# Redesigning a minibinder against a bacterial dTTP/UTP pyrophosphatase

## The starting design and how it sits

The target is a dTTP/UTP pyrophosphatase from Gammaproteobacteria, an enzyme that cleaves pyrophosphate from those nucleotides. The binder is a 63-residue minibinder. Structures and binding effects alike are computed: plausible, but not measured.

Target sequence: MTNALVLASASPRRLELLTQIGINAIVQPADIDESPRSGESGKALVKRLARSKCESVESEMPVLAADTVVVRGSRVYGKPMNQAHGVDMLLSLSRAEHTVITSVCVKSEEHIHVSTVESNVTFTHIDEHTANRYWNTGEPLGKAGSYAIQGLGAVFVERLKGSYSNVVGLPLFETAQLLSKVGLDCFAEKSCE

Starting binder sequence: MYQMTRSELRQFLAEFAEFRRNHPDVKLVLRDLGDNRYEALGYRLERGEWRPFMVIRFRLVED

The predicted pose of the binder on its target:
């Protein structure tokens, strides 16, 4: 099969994004310790995790992994643990700019390639009532920063500087460049005719 | 083993259902492996045959 790779992520969002650019992903989630190290910046964390996930999956096909974090100031925003945590994240991001950082790792049998992409997102005001109503939709679960720009969370976003797909969870421009280095062409004809 | 809470599984299934609406040649089968272990199997229809493209094994844990 042409344009096939192993996606070392359970994220349906990353599967959708790869499908959008003509990649036939085989999904095989990585199972690694994703805990931050002491003093580790958000950027260092996602670079390490994307690489670790990618390295943890063995295949004769190319392997792609990614990791996403939200950062504002010194605070690193991962996935919310519960409602109180998720609401607190939203309130702390209210009326402010934050950075979404995604690191993508692609490996072949011989080489490993990493790209780390930052984008800036500006939120409108979010009060506690609104944050709780948004949490109750279920959308914040499993999302760095407790929101999804591709869903209902779009209503909080006043401005985006950078890559929309990066904020969703996989920067497609940079991903296509990495895929070309392992012989995958996003404009190739599909093998199933 | 990969782990999911019930809330996370529910959200995964909802997001995959959205994926399926855009890709009607895909289906998901969830199998109970016992001891709170499950397997999510994804298949894609190719030339009249369902071919596997996703296998996610996980343990269901408390929210």
């Amino acid at each position: 099969m042409t344009n096939a790779l192993v996606l070392a992520s359970a994220s349906p969002r990353r599967l959708e994004l790869l499908t959008q650019i003509g990649i036939n992903a085989i999904v095989q989630p990585a199972d690694i310790d994703e805990s931050p190290r002491s003093g580790e910046s958000g950027k260092a964390l996602v670079k390490r995790l994307a690489r670790s996930k990618c390295e943890s999956v063995e295949s004769e096909m190319p392997v792609l992994a990614a990791d996403t974090v939200v950062v504002r100031g010194s605070r690193v925003y991962g996935k919310p643990m519960n409602q109180a945590h998720g609401v607190d994240m939203l309130l702390s991001l209210s009326r402010a700019e934050h950075t979404v950082i995604t690191s993508v790792c692609v490996k072949s049998e011989e080489h490993i390639h990493v790209s780390t992409v930052e984008s800036n997102v500006t939120f409108t005001h979010i009060d506690e009532h609104t944050a709780n109503r948004y949490w109750n939709t279920g959308e914040p679960l499993g999302k760095a920063g407790s929101y999804a720009i591709q869903g209902l969370g779009a209503v909080f976003v006043e401005r985006l500087k950078g890559s929309y797909s990066n904020v969703v969870g996989l920067p497609l421009f940079e991903t296509a460049q990495l895929l070309s280095k392992v012989g995958l062409d996003c404009f190739a004809e599909k093998s199933c005719e | 083993m990969y782990q999911m809470t019930r809330s996370e599984l529910r959200q995964f299934l909802a997001e995959f259902a959205e994926f399926r609406r855009n890709h009607p040649d895909v289906k998901l089968v969830l199998r109970d492996l016992g001891d709170n272990r499950y397997e999510a199997l994804g298949y894609r229809l190719e030339r009249g045959e369902w071919r596997p493209f996703m296998v996610i094994r996980f343990r269901l844990v408390e929210d």

In the modelled complex, the binder used one helix, one strand and its first residues. On the helix, Phe12 and Glu15 lay against target Pro12, and Glu15 also formed salt bridges with target Arg13 and Lys143. Gln11 touched target Leu141, and Phe19 covered target Leu15 and Glu16. Just past the helix, His23 met target Glu16 and Thr19. On the strand, Phe53 and Val55 paired backbone to backbone with target Val27, while Met54 and Ile56 added greasy contacts. At the start of the chain, Met1 and Tyr2 made backbone hydrogen bonds to target Asp31, and Tyr2 also covered target Ala10 and Pro29.

## Gln11→Lys with Met54→Phe

This variant carried a helix substitution, Gln11→Lys, and a strand substitution, Met54→Phe. It ranked far lower than the template, which was kept. Gln11 had rested on target Leu141 and Met54 on target Val27. The new complex was not modelled with confidence, so its contacts cannot explain the drop. Lysine's charge may have suited Leu141 poorly, but the two changes were not separated.

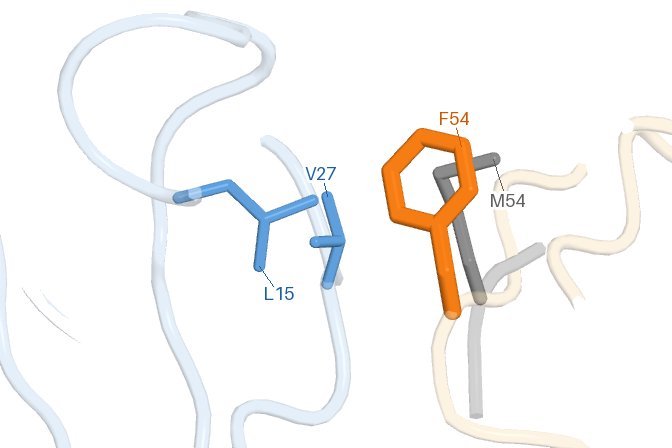
Met54→Phe beside target Leu15 and Val27, with the old side chain gray, the new one orange and the target blue. Throughout, dashed lines are the polar contacts of just the one model drawn; the description keeps to bonds found in a majority of the models.

## Val55→Tyr

Here the strand residue Val55 became tyrosine. The variant was expected to bind about as well as the template, which stayed in place. Val55 met target Val27 through its backbone, and Tyr55 kept that pairing. A likely reason for the even result is that the side chain contributed little in either form.

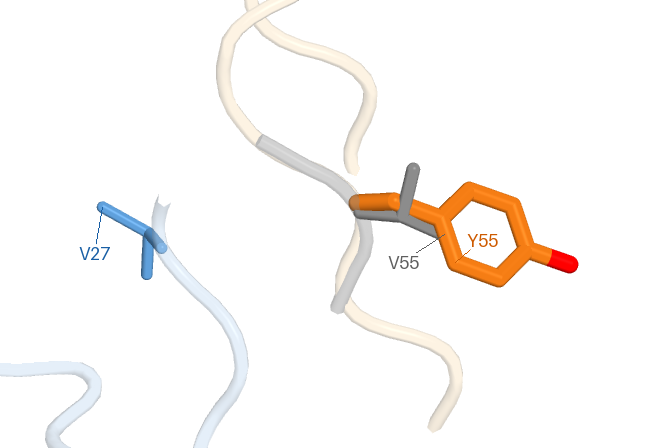
Val55→Tyr beside target Val27.

## Glu15→Asp

This single substitution shortened an acidic helix residue. The variant ranked lower, and the template was retained. Glu15 had bridged both target Arg13 and Lys143. Asp15 still touched target Pro12 and reached Lys143, but lost Arg13, even as Gln11 gained a contact with target Gly138. The shorter side chain probably could not serve both basic residues.

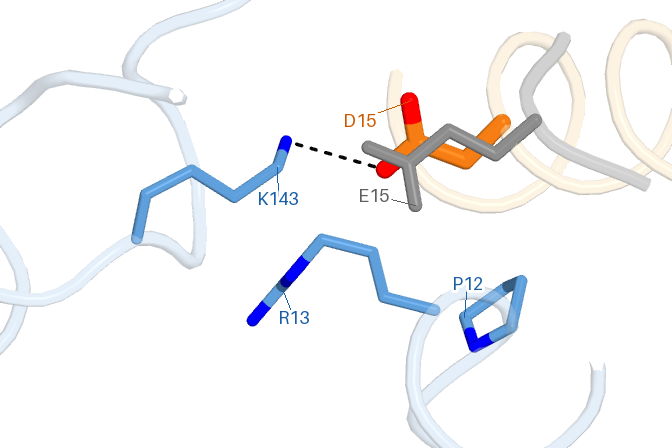
Glu15→Asp beside target Pro12, Arg13 and Lys143.

## Gln11→Tyr with Val55→Ile

The helix substitution Gln11→Tyr was paired with Val55→Ile on the strand. Together they were expected to make a weaker binder, so the template did not change. Tyr11 still lay on target Leu141, but Ile55 lost its backbone pairing with target Val27. Met1 and Tyr2 also lost their backbone bonds to target Asp31, and Tyr2 its contact with Ala10. The bulkier Tyr11 may have shifted the binder, though either change could be responsible.

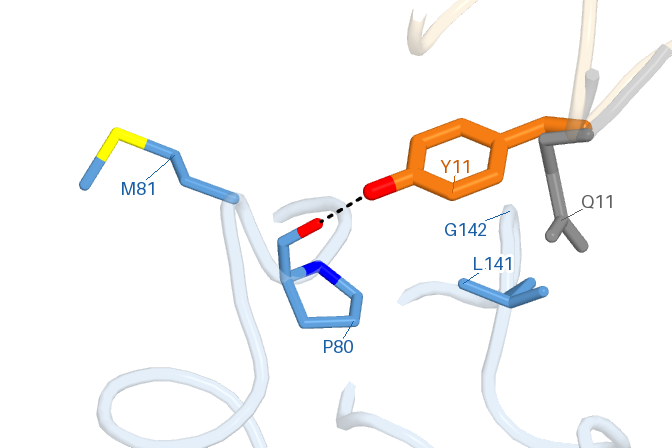
Gln11→Tyr beside target Pro80, Met81, Leu141 and Gly142, with the old binder laid onto the new pose.

## Tyr2→Trp with Phe53→Tyr

Two aromatic residues were exchanged for other aromatics: Tyr2→Trp near the start of the chain and Phe53→Tyr on the strand. The variant ranked far lower, leaving the template as it was. Tyr2 had covered target Ala10 and Pro29, and Phe53 had covered target Leu15. No trustworthy arrangement emerged for the new pair. Tyrosine's added hydroxyl may have been unwelcome beside greasy Leu15, but the larger Trp2 is an equally open suspect.

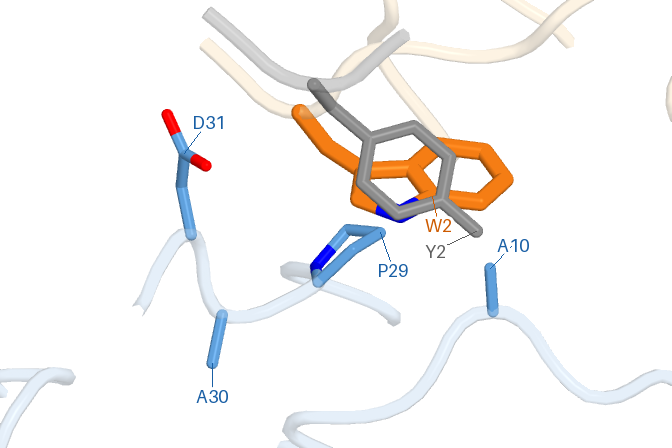
Tyr2→Trp beside target Ala10, Pro29, Ala30 and Asp31.

## Glu15→Gln with Arg47→Met

This variant combined Glu15→Gln on the helix with Arg47→Met in a loop. It was expected to be a much weaker binder, and the template was kept. Gln15 still touched target Pro12 and gained hydrogen bonds to Arg13 and to the backbone of Gly142, but both salt bridges were gone. Met47 lost a faint contact with target Glu193. Each substitution removed a charge that had faced an opposite one, which is the likeliest reason, though their shares are unknown.

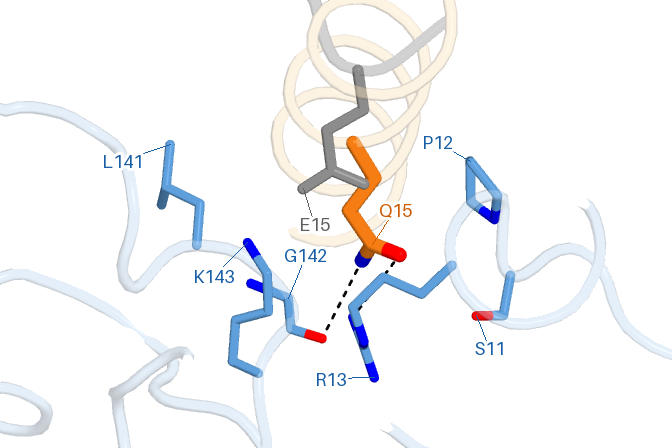
Glu15→Gln beside target Ser11, Pro12, Arg13, Leu141, Gly142 and Lys143.

## Glu46→Val with Ile56→Leu

Both substitutions fell on strands: Glu46→Val, away from the target, and Ile56→Leu, against it. The variant ranked lower and the template stood. Ile56 had touched target Ala10, Val27 and Pro29; Leu56 kept only Pro29. The backbone bonds from Met1 and Tyr2 to target Asp31 disappeared too. Leucine's different shape may have filled the site less well, although a part played by Val46 cannot be excluded.

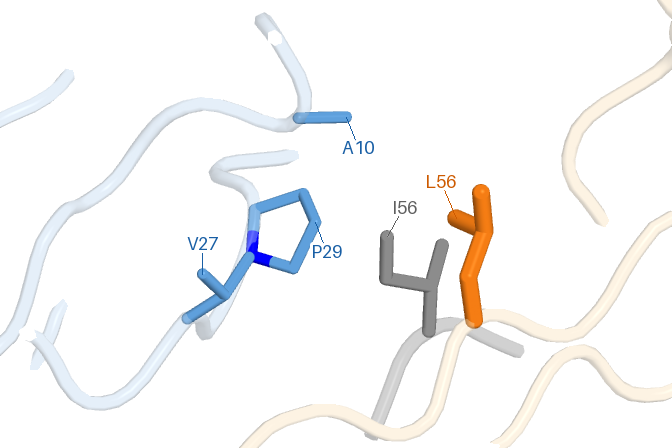
Ile56→Leu beside target Ala10, Val27 and Pro29.

## Tyr2→Ile with Val55→Arg

An aromatic residue near the start of the chain became aliphatic, Tyr2→Ile, and a strand valine became charged, Val55→Arg. The variant ranked higher and became the new template, carrying both substitutions forward. Contacts alone do not readily explain the gain. Ile2 kept target Pro29 and touched Asp31, but lost Ala10 and the backbone bond; Arg55 only grazed target Val27 and Pro29. Elsewhere, Arg47 settled against target Glu193, where opposite charges may have helped.

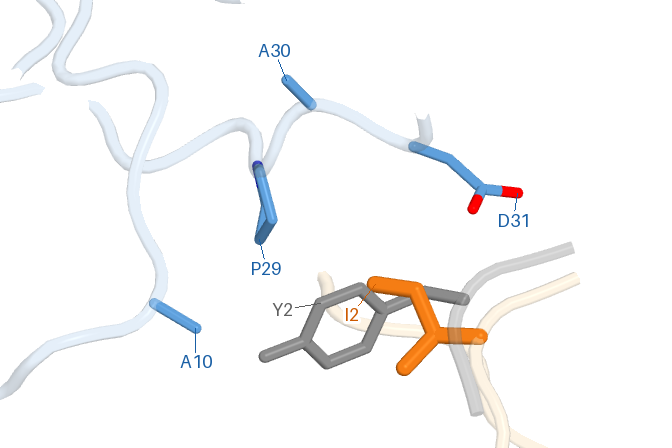
Tyr2→Ile beside target Ala10, Pro29, Ala30 and Asp31.

## Leu45→Phe with Phe53→Ile

Leu45→Phe, at a strand position without target contact, accompanied Phe53→Ile at the interface. The result was expected to be a weaker binder, and the template carried on unchanged. Ile53 kept the backbone pairing with target Val27, but its side chain now met target Ile26 instead of Val27. Losing the broad aromatic ring is a plausible cause, with Phe45 an untested contributor.

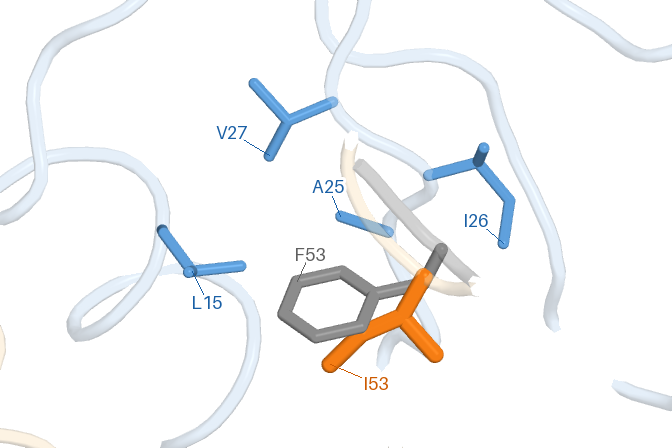
Phe53→Ile beside target Leu15, Ala25, Ile26 and Val27.

## Arg44→Leu with Met54→Leu

Two strand residues both became leucine: Arg44→Leu and Met54→Leu. The variant ranked lower, so the template held. Leu54 still covered target Val27, as Met54 had. Leu44, however, gave up the slight touch of Arg44 on target Asn24 and Ala25, while Arg47 lost Glu193 and Phe53 lost its side-chain contact with Val27. Removing the polar, charged Arg44 may have mattered more than the swap at 54, but this remains an inference.

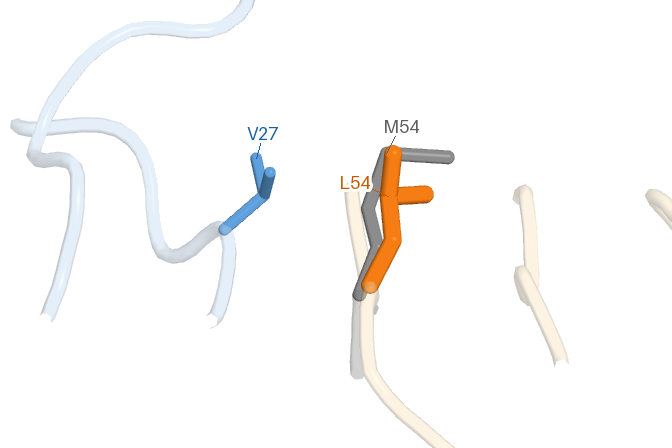
Met54→Leu beside target Val27.

## Phe53→Val

Phe53 on the strand was replaced by valine, with nothing else altered. The variant ranked far lower, and the template remained. Phe53 had paired with target Val27 through its backbone and covered it with its ring. The valine version gave no dependable complex to compare. With only one substitution, the loss belongs to this position, probably because valine is too small to replace the ring.

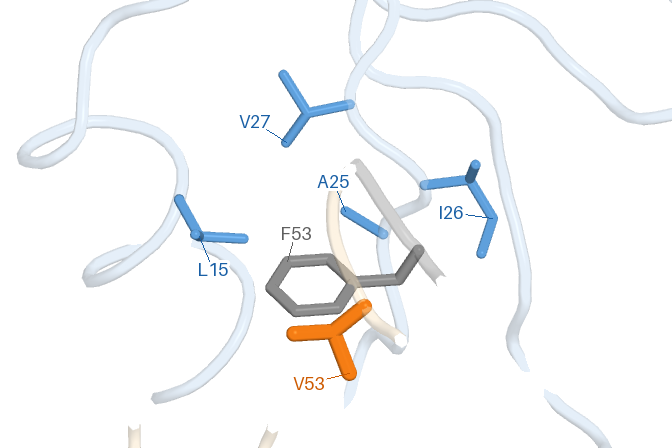
Phe53→Val beside target Leu15, Ala25, Ile26 and Val27.

## His23→Lys with Arg55→Ile

His23→Lys, just after the helix, was joined by Arg55→Ile on the strand. The pair was expected to bind more weakly, and the template was not replaced. Lys23 formed a salt bridge with target Glu16 but no longer touched Thr19. Ile55 gained a backbone pairing with target Val27. Neither gain was enough, perhaps because the ring at 23 or the charge at 55 was missed.

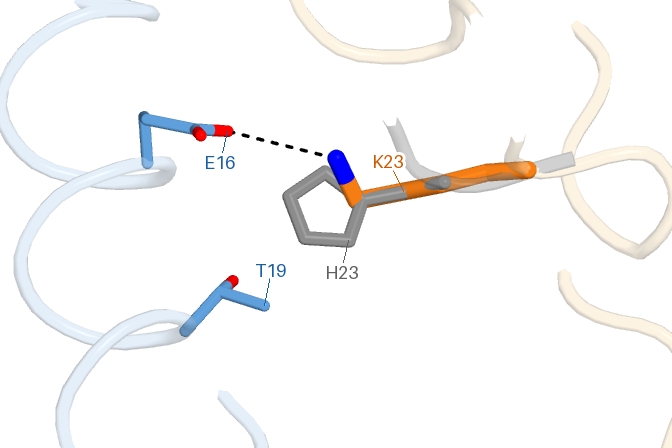
His23→Lys beside target Glu16 and Thr19.

## His23→Tyr

The same loop residue, His23, was changed to tyrosine alone. The variant ranked higher and became the template, with Tyr23 carried forward. Tyr23 gave up histidine's hydrogen bond to target Glu16 but lay against both Glu16 and Thr19. Nearby, Phe19 now reached Thr19, and Asn22 formed a hydrogen bond to Glu16. The larger aromatic ring probably covered this patch better.

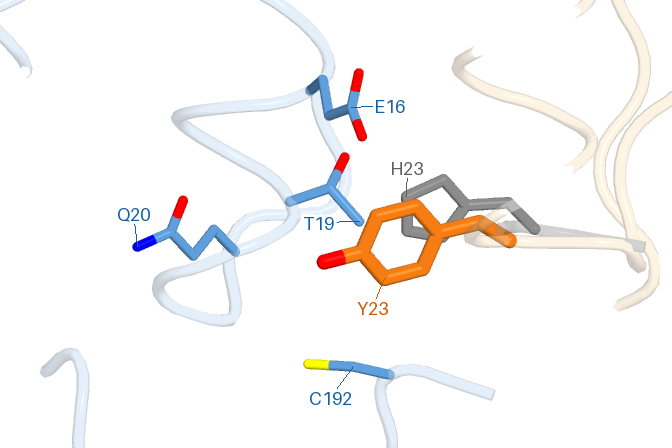
His23→Tyr beside target Glu16, Thr19, Gln20 and Cys192.

## Ala14→Arg

Small Ala14, on the helix, was replaced by long, charged arginine. The variant ranked far lower, leaving the template intact. Ala14 had no steady target contact to lose, and the new complex was not modelled reliably, so the contacts give no explanation. Arginine's bulk or charge may simply have been poorly tolerated here.

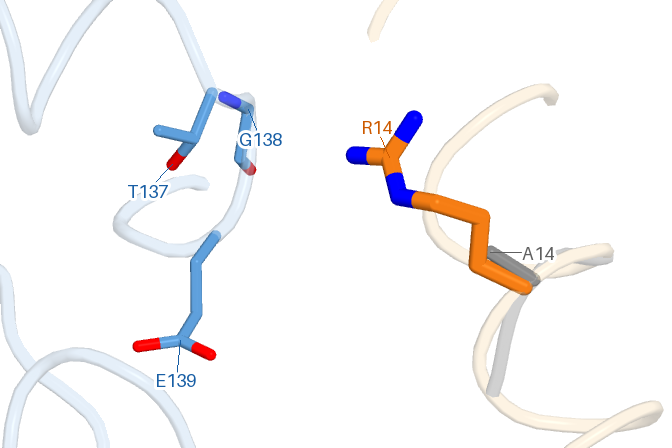
Ala14→Arg near target Thr137, Gly138 and Glu139, with the variant laid onto the earlier design's pose.

## Phe12→Trp with Arg57→Pro

Phe12→Trp on the helix was combined with Arg57→Pro on the strand. The variant ranked higher and became the template, keeping both substitutions. Trp12 still covered target Pro12, and its side chain added a hydrogen bond to the backbone of Ala10, which phenylalanine cannot make. Position 57 touched nothing before or after. Arg55 also gained a backbone pairing with target Val27, and Gln11 a contact with Gly138, while Tyr23 lost Glu16. Trp12 is the more visible contributor, but the pair was not separated.

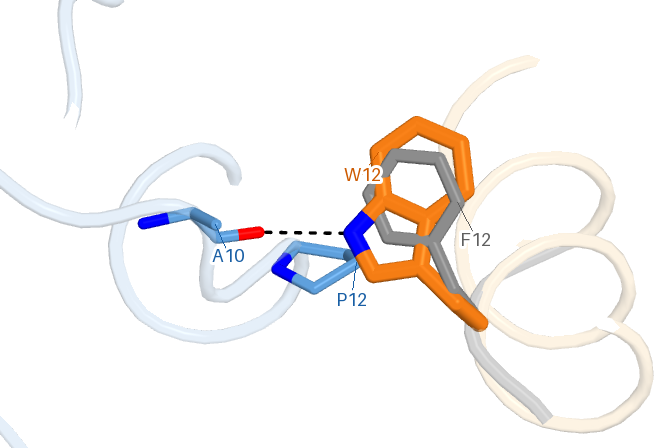
Phe12→Trp beside target Ala10 and Pro12.

## Glu15→Leu with Arg55→Phe

Two charged residues became hydrophobic: Glu15→Leu on the helix and Arg55→Phe on the strand. The variant was expected to be a far weaker binder, and the template was kept. Glu15 had bridged target Arg13 and Lys143, while Arg55 had paired with Val27 through its backbone. No convincing complex replaced these contacts. Leucine cannot answer the two basic residues, a likely though not isolated cause.

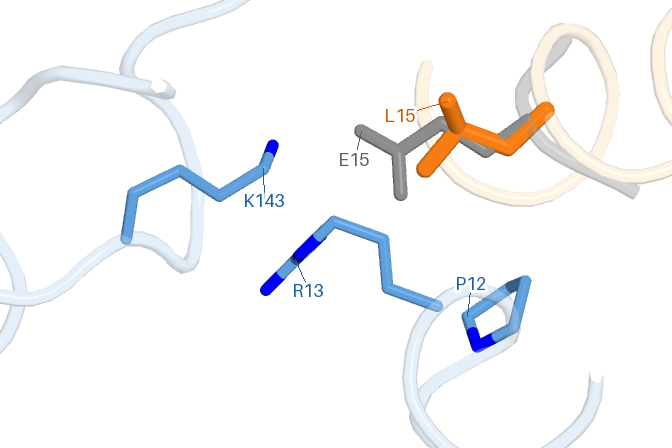
Glu15→Leu beside target Pro12, Arg13 and Lys143, with the variant laid onto the earlier design's pose.

## Trp12→Ala

Trp12 was cut back to alanine as the only substitution. The variant ranked far lower, and the template stayed. Ala12 lost both the contact with target Pro12 and the hydrogen bond to the backbone of Ala10. The backbone bonds from Met1 to target Asp31 and from Arg55 to target Val27 went as well. A large aromatic side chain here probably helps hold the helix in place.

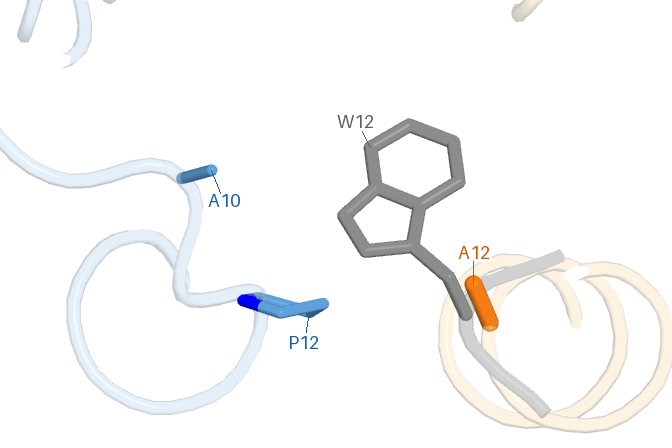
Trp12→Ala beside target Ala10 and Pro12.

## The best design

The highest-ranked design was the variant with Phe12→Trp and Arg57→Pro, built on Tyr2→Ile, Val55→Arg and His23→Tyr. It ranked far higher than the starting design, and its interface was modelled with confidence.

Final binder sequence: MIQMTRSELRQWLAEFAEFRRNYPDVKLVLRDLGDNRYEALGYRLERGEWRPFMRIPFRLVED

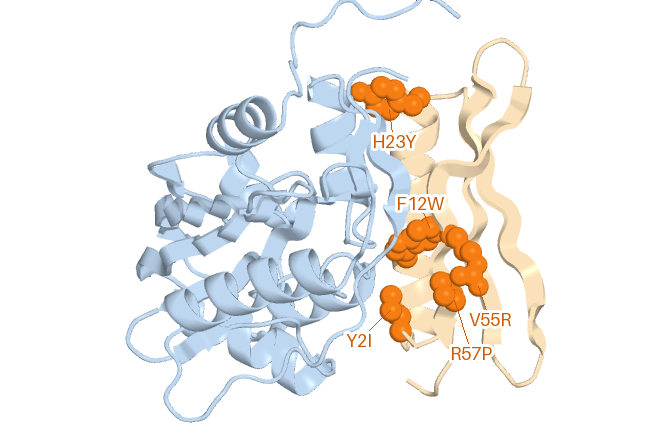
The whole final complex, with the target pale blue, the binder pale orange and the side chains that differ from the start shown as orange spheres.

## What this target wants from a binder

The predictions favor a helix that presents a large aromatic at 12 to target Pro12 and a glutamate at 15 to Arg13 and Lys143. Tryptophan looked best at 12, though its edge over phenylalanine came alongside Pro57; cutting it to alanine was costly by itself. At 15, even aspartate ranked lower, and the variants with glutamine or leucine fell further, each with a second change. An aromatic at 23 suits Glu16 and Thr19, with tyrosine favored over histidine on its own evidence.

On the strand, phenylalanine at 53 is the safest choice against Leu15 and Val27: valine alone was strongly disfavored, and tyrosine and isoleucine fared poorly in pairs. Methionine at 54 and isoleucine at 56 are also best kept, though their replacements were tested only in company. Arginine at 55 appeared in the favored designs, but its own effect was never isolated. The same doubt covers isoleucine at 2, although the pair containing tryptophan there did badly.

The predictions advise against arginine at 14, and against giving up glutamate's charge or reach at 15. Glutamine at 11 is worth keeping, since the variants with lysine or tyrosine there ranked lower, again with partners. Arginines at 44 and 47 also merit caution: the variants that lost them ranked lower, but never through that change alone.